Designing an antibody against a Nocardia ROK family protein

Our target is a ROK family protein from Nocardia, possibly just one domain of it. The site we are looking at combines helices, which carry both charged and hydrophobic side chains, with neighboring loops rich in glycine.

Here is the target: MTVLALEIGAAGFAASRVAAGIGTRDIRRIPVPADGVWDACRDLLLDVAGDDEITAVGIACPSPIDRSGGVVAPAGITQWHGGFGIVAAVRRLFPVAIVRMASDGLCLTLAE

And here is our starting antibody Fv: VH: EVQLQQSGTVLARPGTSVKMSCKASGYDLKYYYIHWVKQRPGQGLEWIGSIFTVRSIINYKQKFKGKAKLTAVTSASTAYMEVNSLTNEDSAVYYCTRENFELGFDYWGQGTLVTVSA VL: DIQMTQTTSSLSASLGDRVTIGCRASQDIYKFLNWYQQKPDGAVRLLIYYANRLASGVPSRFSGSGSGTHFSLTISNLEQEDIGTYFCHQDLGLPLTFGSGTKLEIK

Co-folded model of the target and the binder:
């Protein structure tokens, strides 16, 4: 039973397992690649998840286009300009997980 | 270059089974969904199901549960579909296709024709 | 299940024409709508994803529009190679579903 956090920002992607009292010390980070942006984000999430059963994923992105549809267009990610369905994509990776957009970067960045 | 190469035409008798293959090249099969799609002669496209090996996820359209079986061998970069208890209604072209998540079904196999006749 | 409706089963048009193919969803699918072309030999390719995004290698004379329940594919300056059958496809939810297809013929 594992909870993941994903933070999307101008510096790229950051992901971690979320544990009470440990914070975000074990954060994996990648820059935004020139192409294959979702491929890189997917690989990051799969790498952090390992073989664990994922029960929830929290997604923080400072500039979401449509929170109800889980669509984002963050500054600095040109492949996603006009929108990318990040919630739907993450649900495809972890179909039994509860996947939610956070209104701020509560997970990884704030815990440091 | 990404390619999906499907196995050849099958002529089958009613009541038998067929197992067809979809060999992926140019990418790592285990990090993408493979979907299977049925098209009867002169008909549209019908989704059968999907497989995602890295997370051990398999989905079926309800009517194909127990009728179709999806498997994959990641070391051989090959996905498989077995259709059992064949009838004339199973005569169709069967496609495999790769889902790139929210980027659609971006690569398709050439199709496998299955003909079921007495 | 989400039903996808293409009411026009076939179209006939002339080279150079502008052609529009419609697709309607039985419920709000936002922009989770894709378009595929099936050539007469059976080969299928992705044209448009996320309602209006052009797939890699697809000519810019293809465009998509719409959101919610009403979608369209437009082919400007029709060419001989555009003959085939065009399918819409929703990927919001399982089971994934296709429209019945619109066959395009050149006069």
């Amino acid at each position: 039973m594992t909870v993941l956090a994903l933070e999307i920002g101008a510096a790229g992607f950051a992901a971690s397992r979320v544990a009470a009292g440990i914070g975000t010390r074990d954060i994996r980070r990648i820059p935004v690649p020139a192409d294959g942006v979702w491929d890189a984000c997917r690989d990051l999430l799969l790498d952090v998840a390992g073989d664990d059963e994922i029960t929830a994923v929290g997604i923080a992105c400072p500039s979401p286009i449509d929170r109800s549809g889980g669509v984002v267009a963050p500054a600095g990610i040109t492949q996603w300009h006009g929108g990318f369905g990040i919630v739907a994509a993450v649900r495809r990776l972890f179909p039994v997980a509860i996947v939610r957009m956070a209104s701020d970067g509560l997970c990884l960045t704030l815990a440091e | 270059e990404v390619q999906l190469q499907q196995s050849g035409t099958v002529l089958a008798r009613p009541g038998t089974s067929v197992k067809m293959s979809c060999k992926a090249s140019g990418y790592d099969l285990k990090y993408y969904y493979i979907h299977w799609v049925k098209q009867r002669p002169g008909q549209g496209l019908e989704w059968i199901g999907s497989i995602f090996t890295v997370r051990s996820i398999i989905n079926y359209k309800q009517k194909f549960k127990g009728k179709a079986k999806l498997t994959a061998v990641t070391s051989a970069s090959t996905a498989y579909m077995e259709v059992n208890s064949l009838t004339n209604e199973d005569s169709a072209v069967y496609y495999c296709t790769r889902e790139n998540f929210e980027l659609g079904f971006d690569y398709w196999g050439q199709g496998t024709l299955v003909t079921v006749s007495a | 299940d989400i039903q996808m409706t293409q009411t026009t089963s076939s179209l006939s048009a002339s080279l150079g024409d502008r052609v529009t193919i419609g697709c309607r969803a039985s419920q709000d699918i936002y922009k989770f709508l894709n378009w595929y072309q099936q050539k007469p030999d059976g080969a299928v390719r992705l044209l448009i994803y996320y309602a209006n995004r052009l797939a890699s290698g697809v000519p810019s004379r293809f465009s998509g529009s719409g959101s919610g329940t009403h979608f369209s594919l437009t082919i400007s300056n029709l060419e001989q190679e555009d003959i085939g059958t065009y399918f819409c496809h929703q990927d919001l939810g399982l089971p994934l579903t296709f429209g019945s297809g619109t066959k395009l013929e050149i006069k």

Every structure and every verdict on binding here comes from computation, and none from experiment. H: and L: mark the antibody's heavy and light chains, target residues have no prefix, and numbering is sequential along each chain.

At the outset, H:F101 lies against W38, R42, R92 and L93, while H:Y33 and H:E99 both engage R92. The light chain reaches V71, G82, G83 and A88.

Step 1. We begin with L:L96F, and predicted binding is essentially unchanged. The leucine has no stable partner, whereas the larger phenylalanine reaches R92. That contact brings no evident benefit, so we keep the starting design.

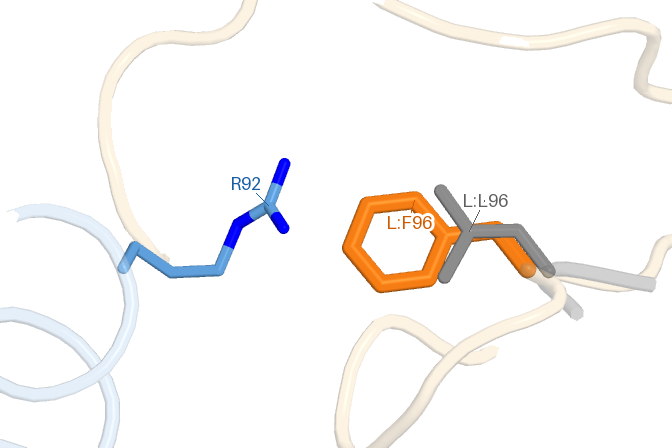
L:L96F is shown beside R92, with the old side chain gray, the new one orange and target residues blue. Each close-up shows one of several predicted models, with close polar atoms joined by dashes; the text goes by what most predictions agree on, which may be fewer bonds.

Step 2. L:F32H is predicted to bind better. Phenylalanine rests against A88, while histidine only grazes it, and elsewhere the backbone of H:Y31 gains a hydrogen bond to R42. The local contacts do not explain the improvement. This becomes the best design so far.

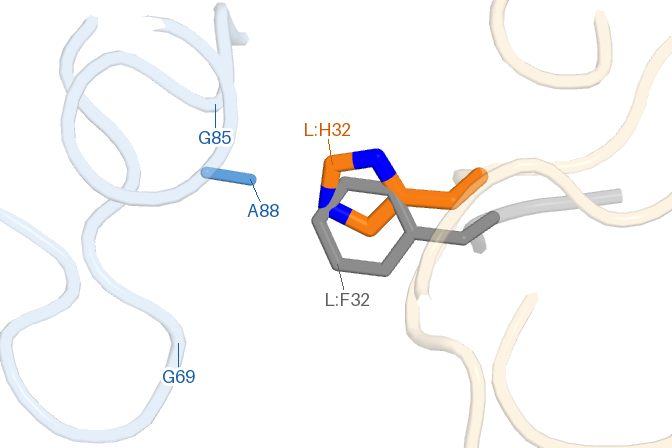
L:F32H is shown with G69, G85 and A88.

Step 3. H:Y33R brings a large predicted loss. Tyrosine lies against R92 and hydrogen-bonds to its backbone, but the arginine variant cannot be placed reliably. Repulsion between two arginines is plausible, though only a guess. Tyrosine stays.

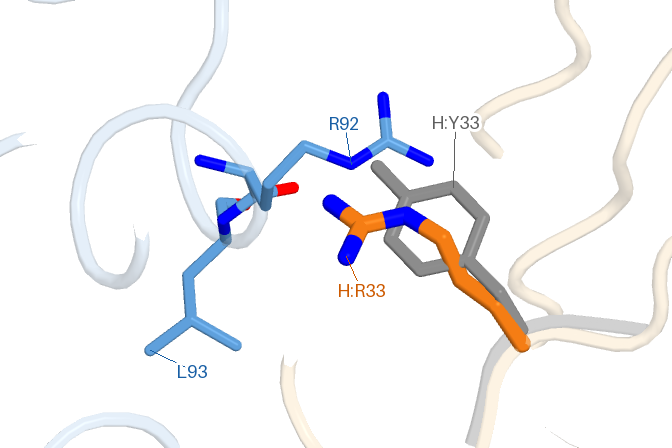
H:Y33R is overlaid on the earlier design's pose, near R92 and L93.

Step 4. H:E99M/H:F101L is disfavored by the calculation. We give up the glutamate's salt bridge to R92 and the ring's contacts with W38, R42, R92 and L93. The antibody docks differently, with methionine against I22 and G23, and leucine around V18, A19 and G23 to R25. We cannot apportion blame, and we keep neither replacement.

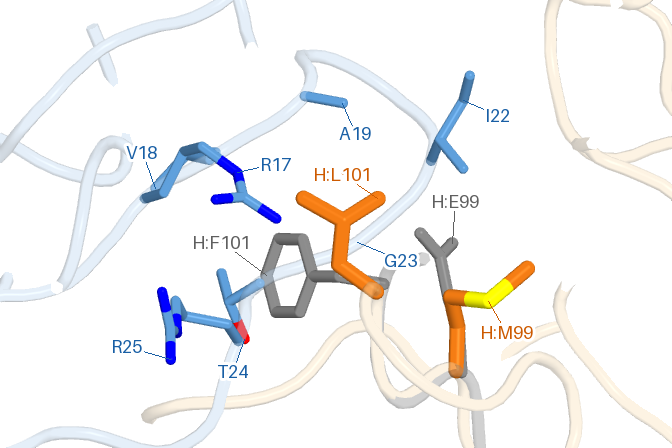
H:E99M/H:F101L is shown near V18, A19 and I22 to R25, with the old binder overlaid on the new pose.

Step 5. With H:Y31L/L:R53Q, the modelled interaction gets weaker. Leucine retains the backbone hydrogen bond to R42 but lacks tyrosine's packing against R42 and L46. Glutamine loses arginine's bond to the G83 backbone. The pose shifts, and H:F101 leaves R42 and L93. Either replacement could be responsible, and the pair is dropped.

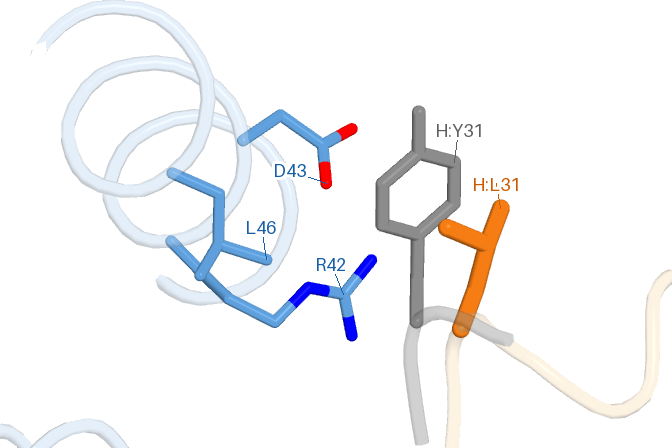
H:Y31L is shown with R42, D43 and L46.

Step 6. H:F101E is predicted to bind worse. Of the ring's former partners, glutamate keeps only W38, and in a shifted pose it sits close to D39. Trading aromatic packing for neighboring negative charges probably accounts for the result, so we discard it.

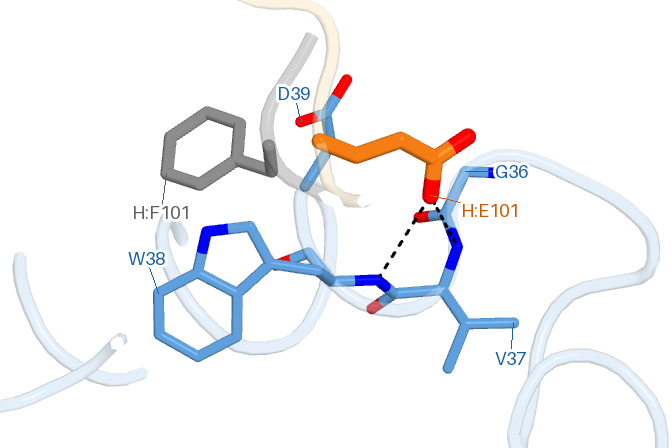
H:F101E is shown near G36 to D39, with the old binder overlaid on the new pose.

Step 7. H:Y31L/H:F101Y gives a predicted gain. Leucine again keeps just its backbone bond to R42. The new tyrosine nestles among W38, F84, A89 and R92 and hydrogen-bonds to the G85 backbone. As the pose shifts, H:I57 meets L93, H:N100 bonds to D39, and H:E102 leaves A88 and A89 for the V37 backbone. The added hydroxyl is a tempting explanation, but neither replacement is tested alone. Both carry forward.

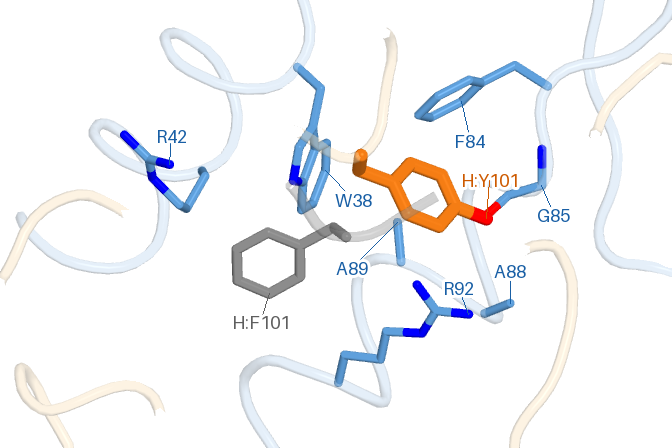
H:F101Y is shown among W38, F84, G85, A89 and R92.

Step 8. H:Y101E gives a predicted loss. Glutamate merely brushes W38 and D39, giving up tyrosine's packing and its bond to G85, and several contacts from heavy-chain CDR2 disappear too. As in step 6, this largely hydrophobic spot beside an aspartate seems to suit a ring better than an acid. We keep tyrosine.

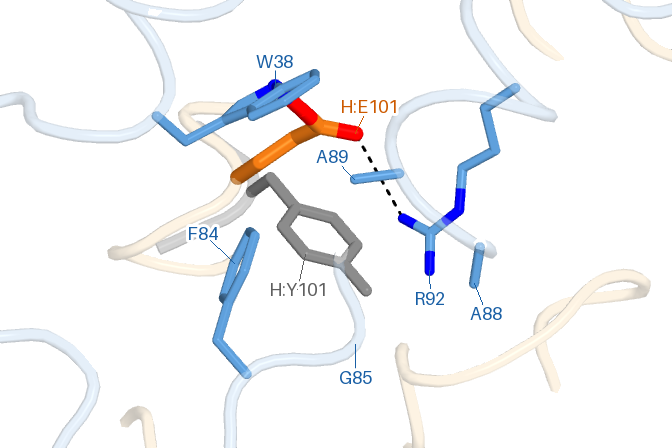
H:Y101E is shown among W38, F84, G85, A89 and R92.

Step 9. We return to L:L96F, and now the calculation disfavors it. Leucine lightly touches R92, and phenylalanine packs against it more fully, so the contacts leave this loss unexplained. Notice that the same replacement was neutral in the starting design. Leucine stays.

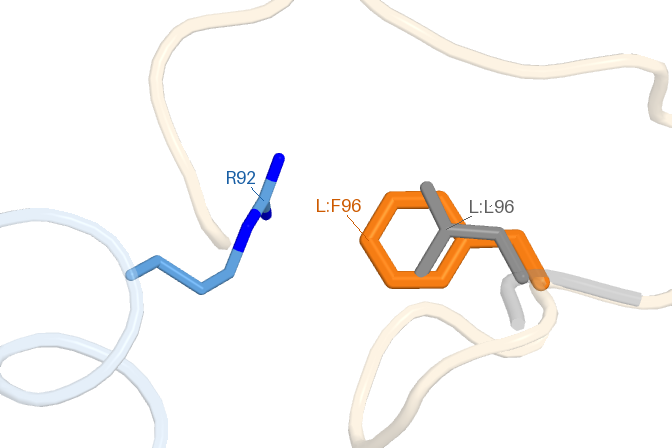
L:L96F is shown beside R92.

Step 10. With H:Y32K, the modelled interaction gets stronger. By now the tyrosine hardly reaches D39, whereas lysine forms a salt bridge with it. H:N59 also gains a bond to the R92 backbone, although H:F52 and H:R55 lose some hydrophobic contacts. Pairing opposite charges likely outweighs those losses, and lysine joins the best design so far.

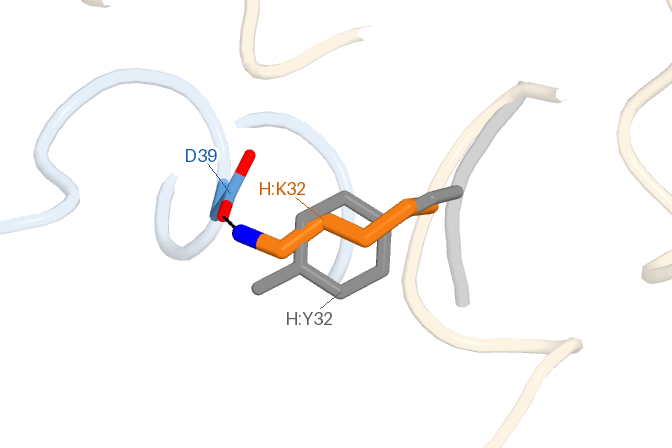
H:Y32K is shown beside D39.

Step 11. H:E102L is predicted to bind far worse. Glutamate lies against V37 and W38 and hydrogen-bonds to their backbone. Leucine's side chain cannot make such bonds and settles against F84, A89 and R92, while the light chain loses packing at Q79 and W80. The new hydrophobic contacts apparently cannot replace a polar anchor, so glutamate stays.

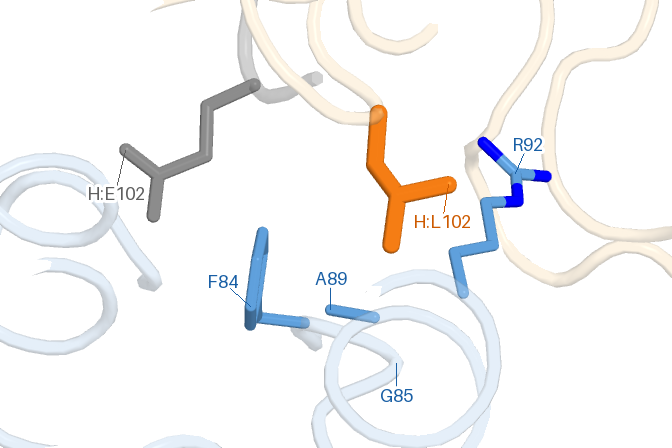
H:E102L is shown near F84, G85, A89 and R92, with the old binder overlaid on the new pose.

Step 12. The calculation disfavors H:I57M. Isoleucine sits against L93 and P95. Methionine keeps both and adds F94, and H:F52 regains L93. The contacts alone do not explain the loss, though ordering a more flexible side chain may carry a cost. We retain isoleucine.

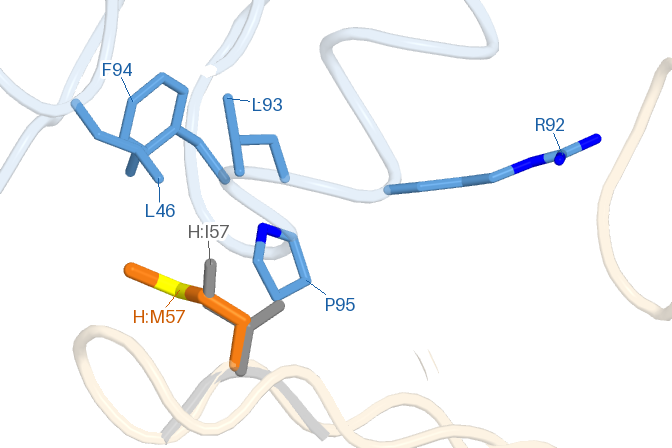
H:I57M is shown with L93, F94 and P95.

Step 13. L:H32V/L:L92I produces a large predicted loss. In the best design so far, histidine hydrogen-bonds to the backbone of G83 and G85 and leans on F84. Valine finds no lasting contact. Isoleucine, like the leucine before it, only skims the target, and a new salt bridge from L:D91 to R92 does not rescue the pair. We may suspect the missing histidine, but two things have changed. Neither is kept.

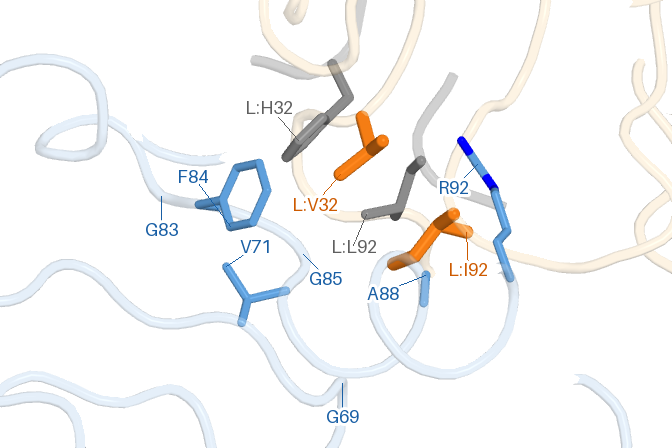
L:H32V/L:L92I is shown with V71, G83 to G85, A88 and R92.

Step 14. With L:H32L alone, the modelled interaction gets much weaker. Leucine just grazes G85, histidine's hydrogen bonds vanish, and L:Y50 lets go of W80 and H81. Histidine has now outperformed phenylalanine and leucine in single replacements, which suggests that this loop's backbone favors a ring that can hydrogen-bond. It stays.

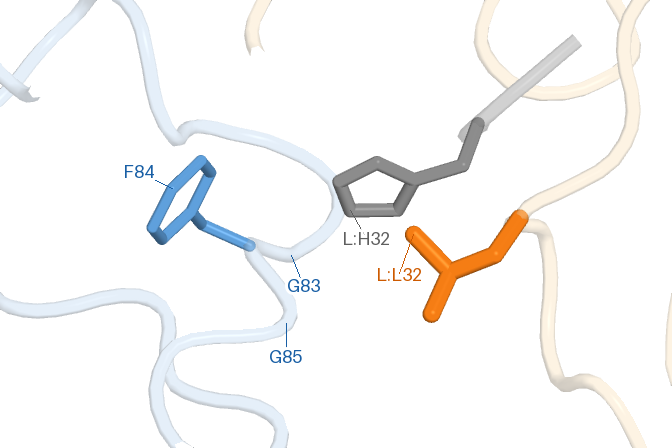
L:H32L is shown with G83, F84 and G85.

Step 15. L:L92I/L:L94M leaves predicted binding about level. Isoleucine turns a glancing touch on G85 into packing, and methionine lies against R92 as leucine does. We adopt neither, but this tolerance points further toward L:H32V as the trouble in step 13.

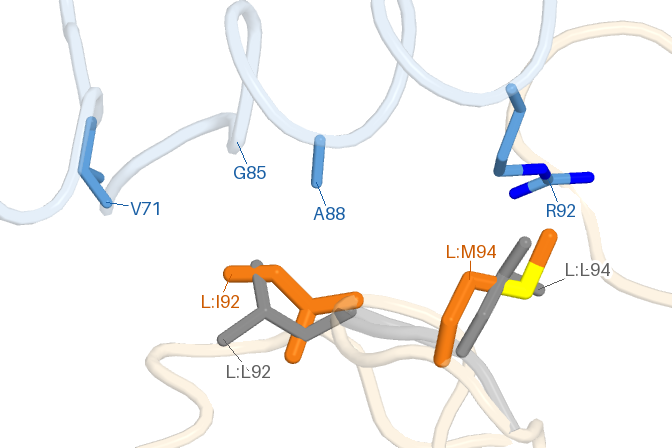
L:L92I/L:L94M is shown with V71, G85, A88 and R92.

Step 16. H:F52D is strongly disfavored by the calculation. Phenylalanine covers R42 and L46, while aspartate scarcely reaches L46. Nearby, H:V54 loses L46, and the hydrogen bonds from H:L31 to R42 and from H:R55 to D52 disappear. A small, charged side chain seems a poor substitute for a broad hydrophobic face, even near an arginine. Phenylalanine stays.

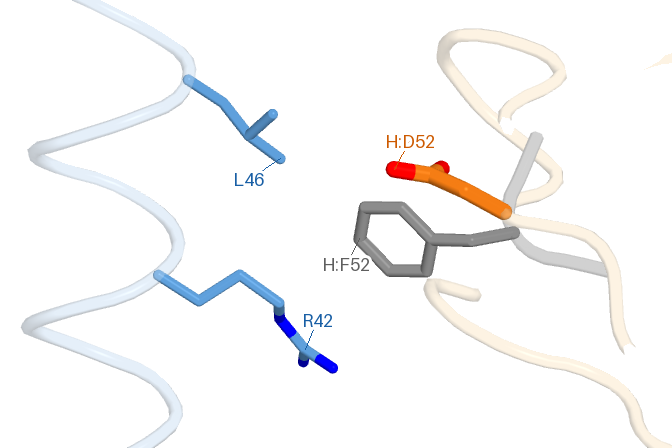
H:F52D is shown with R42 and L46.

Our best design overall is the one from step 10, carrying H:Y31L/H:Y32K/H:F101Y/L:F32H. It is predicted to bind far better than the start, with moderate confidence in the modelled interface.

Here is its sequence: VH: EVQLQQSGTVLARPGTSVKMSCKASGYDLKLKYIHWVKQRPGQGLEWIGSIFTVRSIINYKQKFKGKAKLTAVTSASTAYMEVNSLTNEDSAVYYCTRENYELGFDYWGQGTLVTVSA VL: DIQMTQTTSSLSASLGDRVTIGCRASQDIYKHLNWYQQKPDGAVRLLIYYANRLASGVPSRFSGSGSGTHFSLTISNLEQEDIGTYFCHQDLGLPLTFGSGTKLEIK

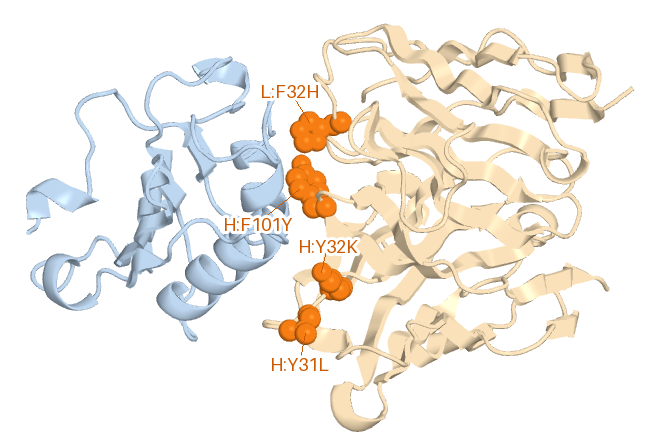
The final complex shows the target in pale blue, the binder in pale orange and the replaced side chains as orange spheres.

So what does this target want? The predictions favor polar side chains that reach its backbone, especially glutamate at H:102 for V37 and W38, and histidine at L:32 for G83 and G85. They favor a positive charge at H:32 facing D39, an aromatic face at H:52 over R42 and L46, and isoleucine over methionine at H:57 beside L93 and P95. They also prefer tyrosine at H:33 and a ring at H:101, although the contacts behind those preferences come from earlier models.

The calculations argue against aliphatic replacements at H:102 and L:32, acids at H:52 and H:101, and arginine at H:33. Extra packing from L:92 or L:96 brings no predicted gain, so judge each contact by how well its chemistry matches the target.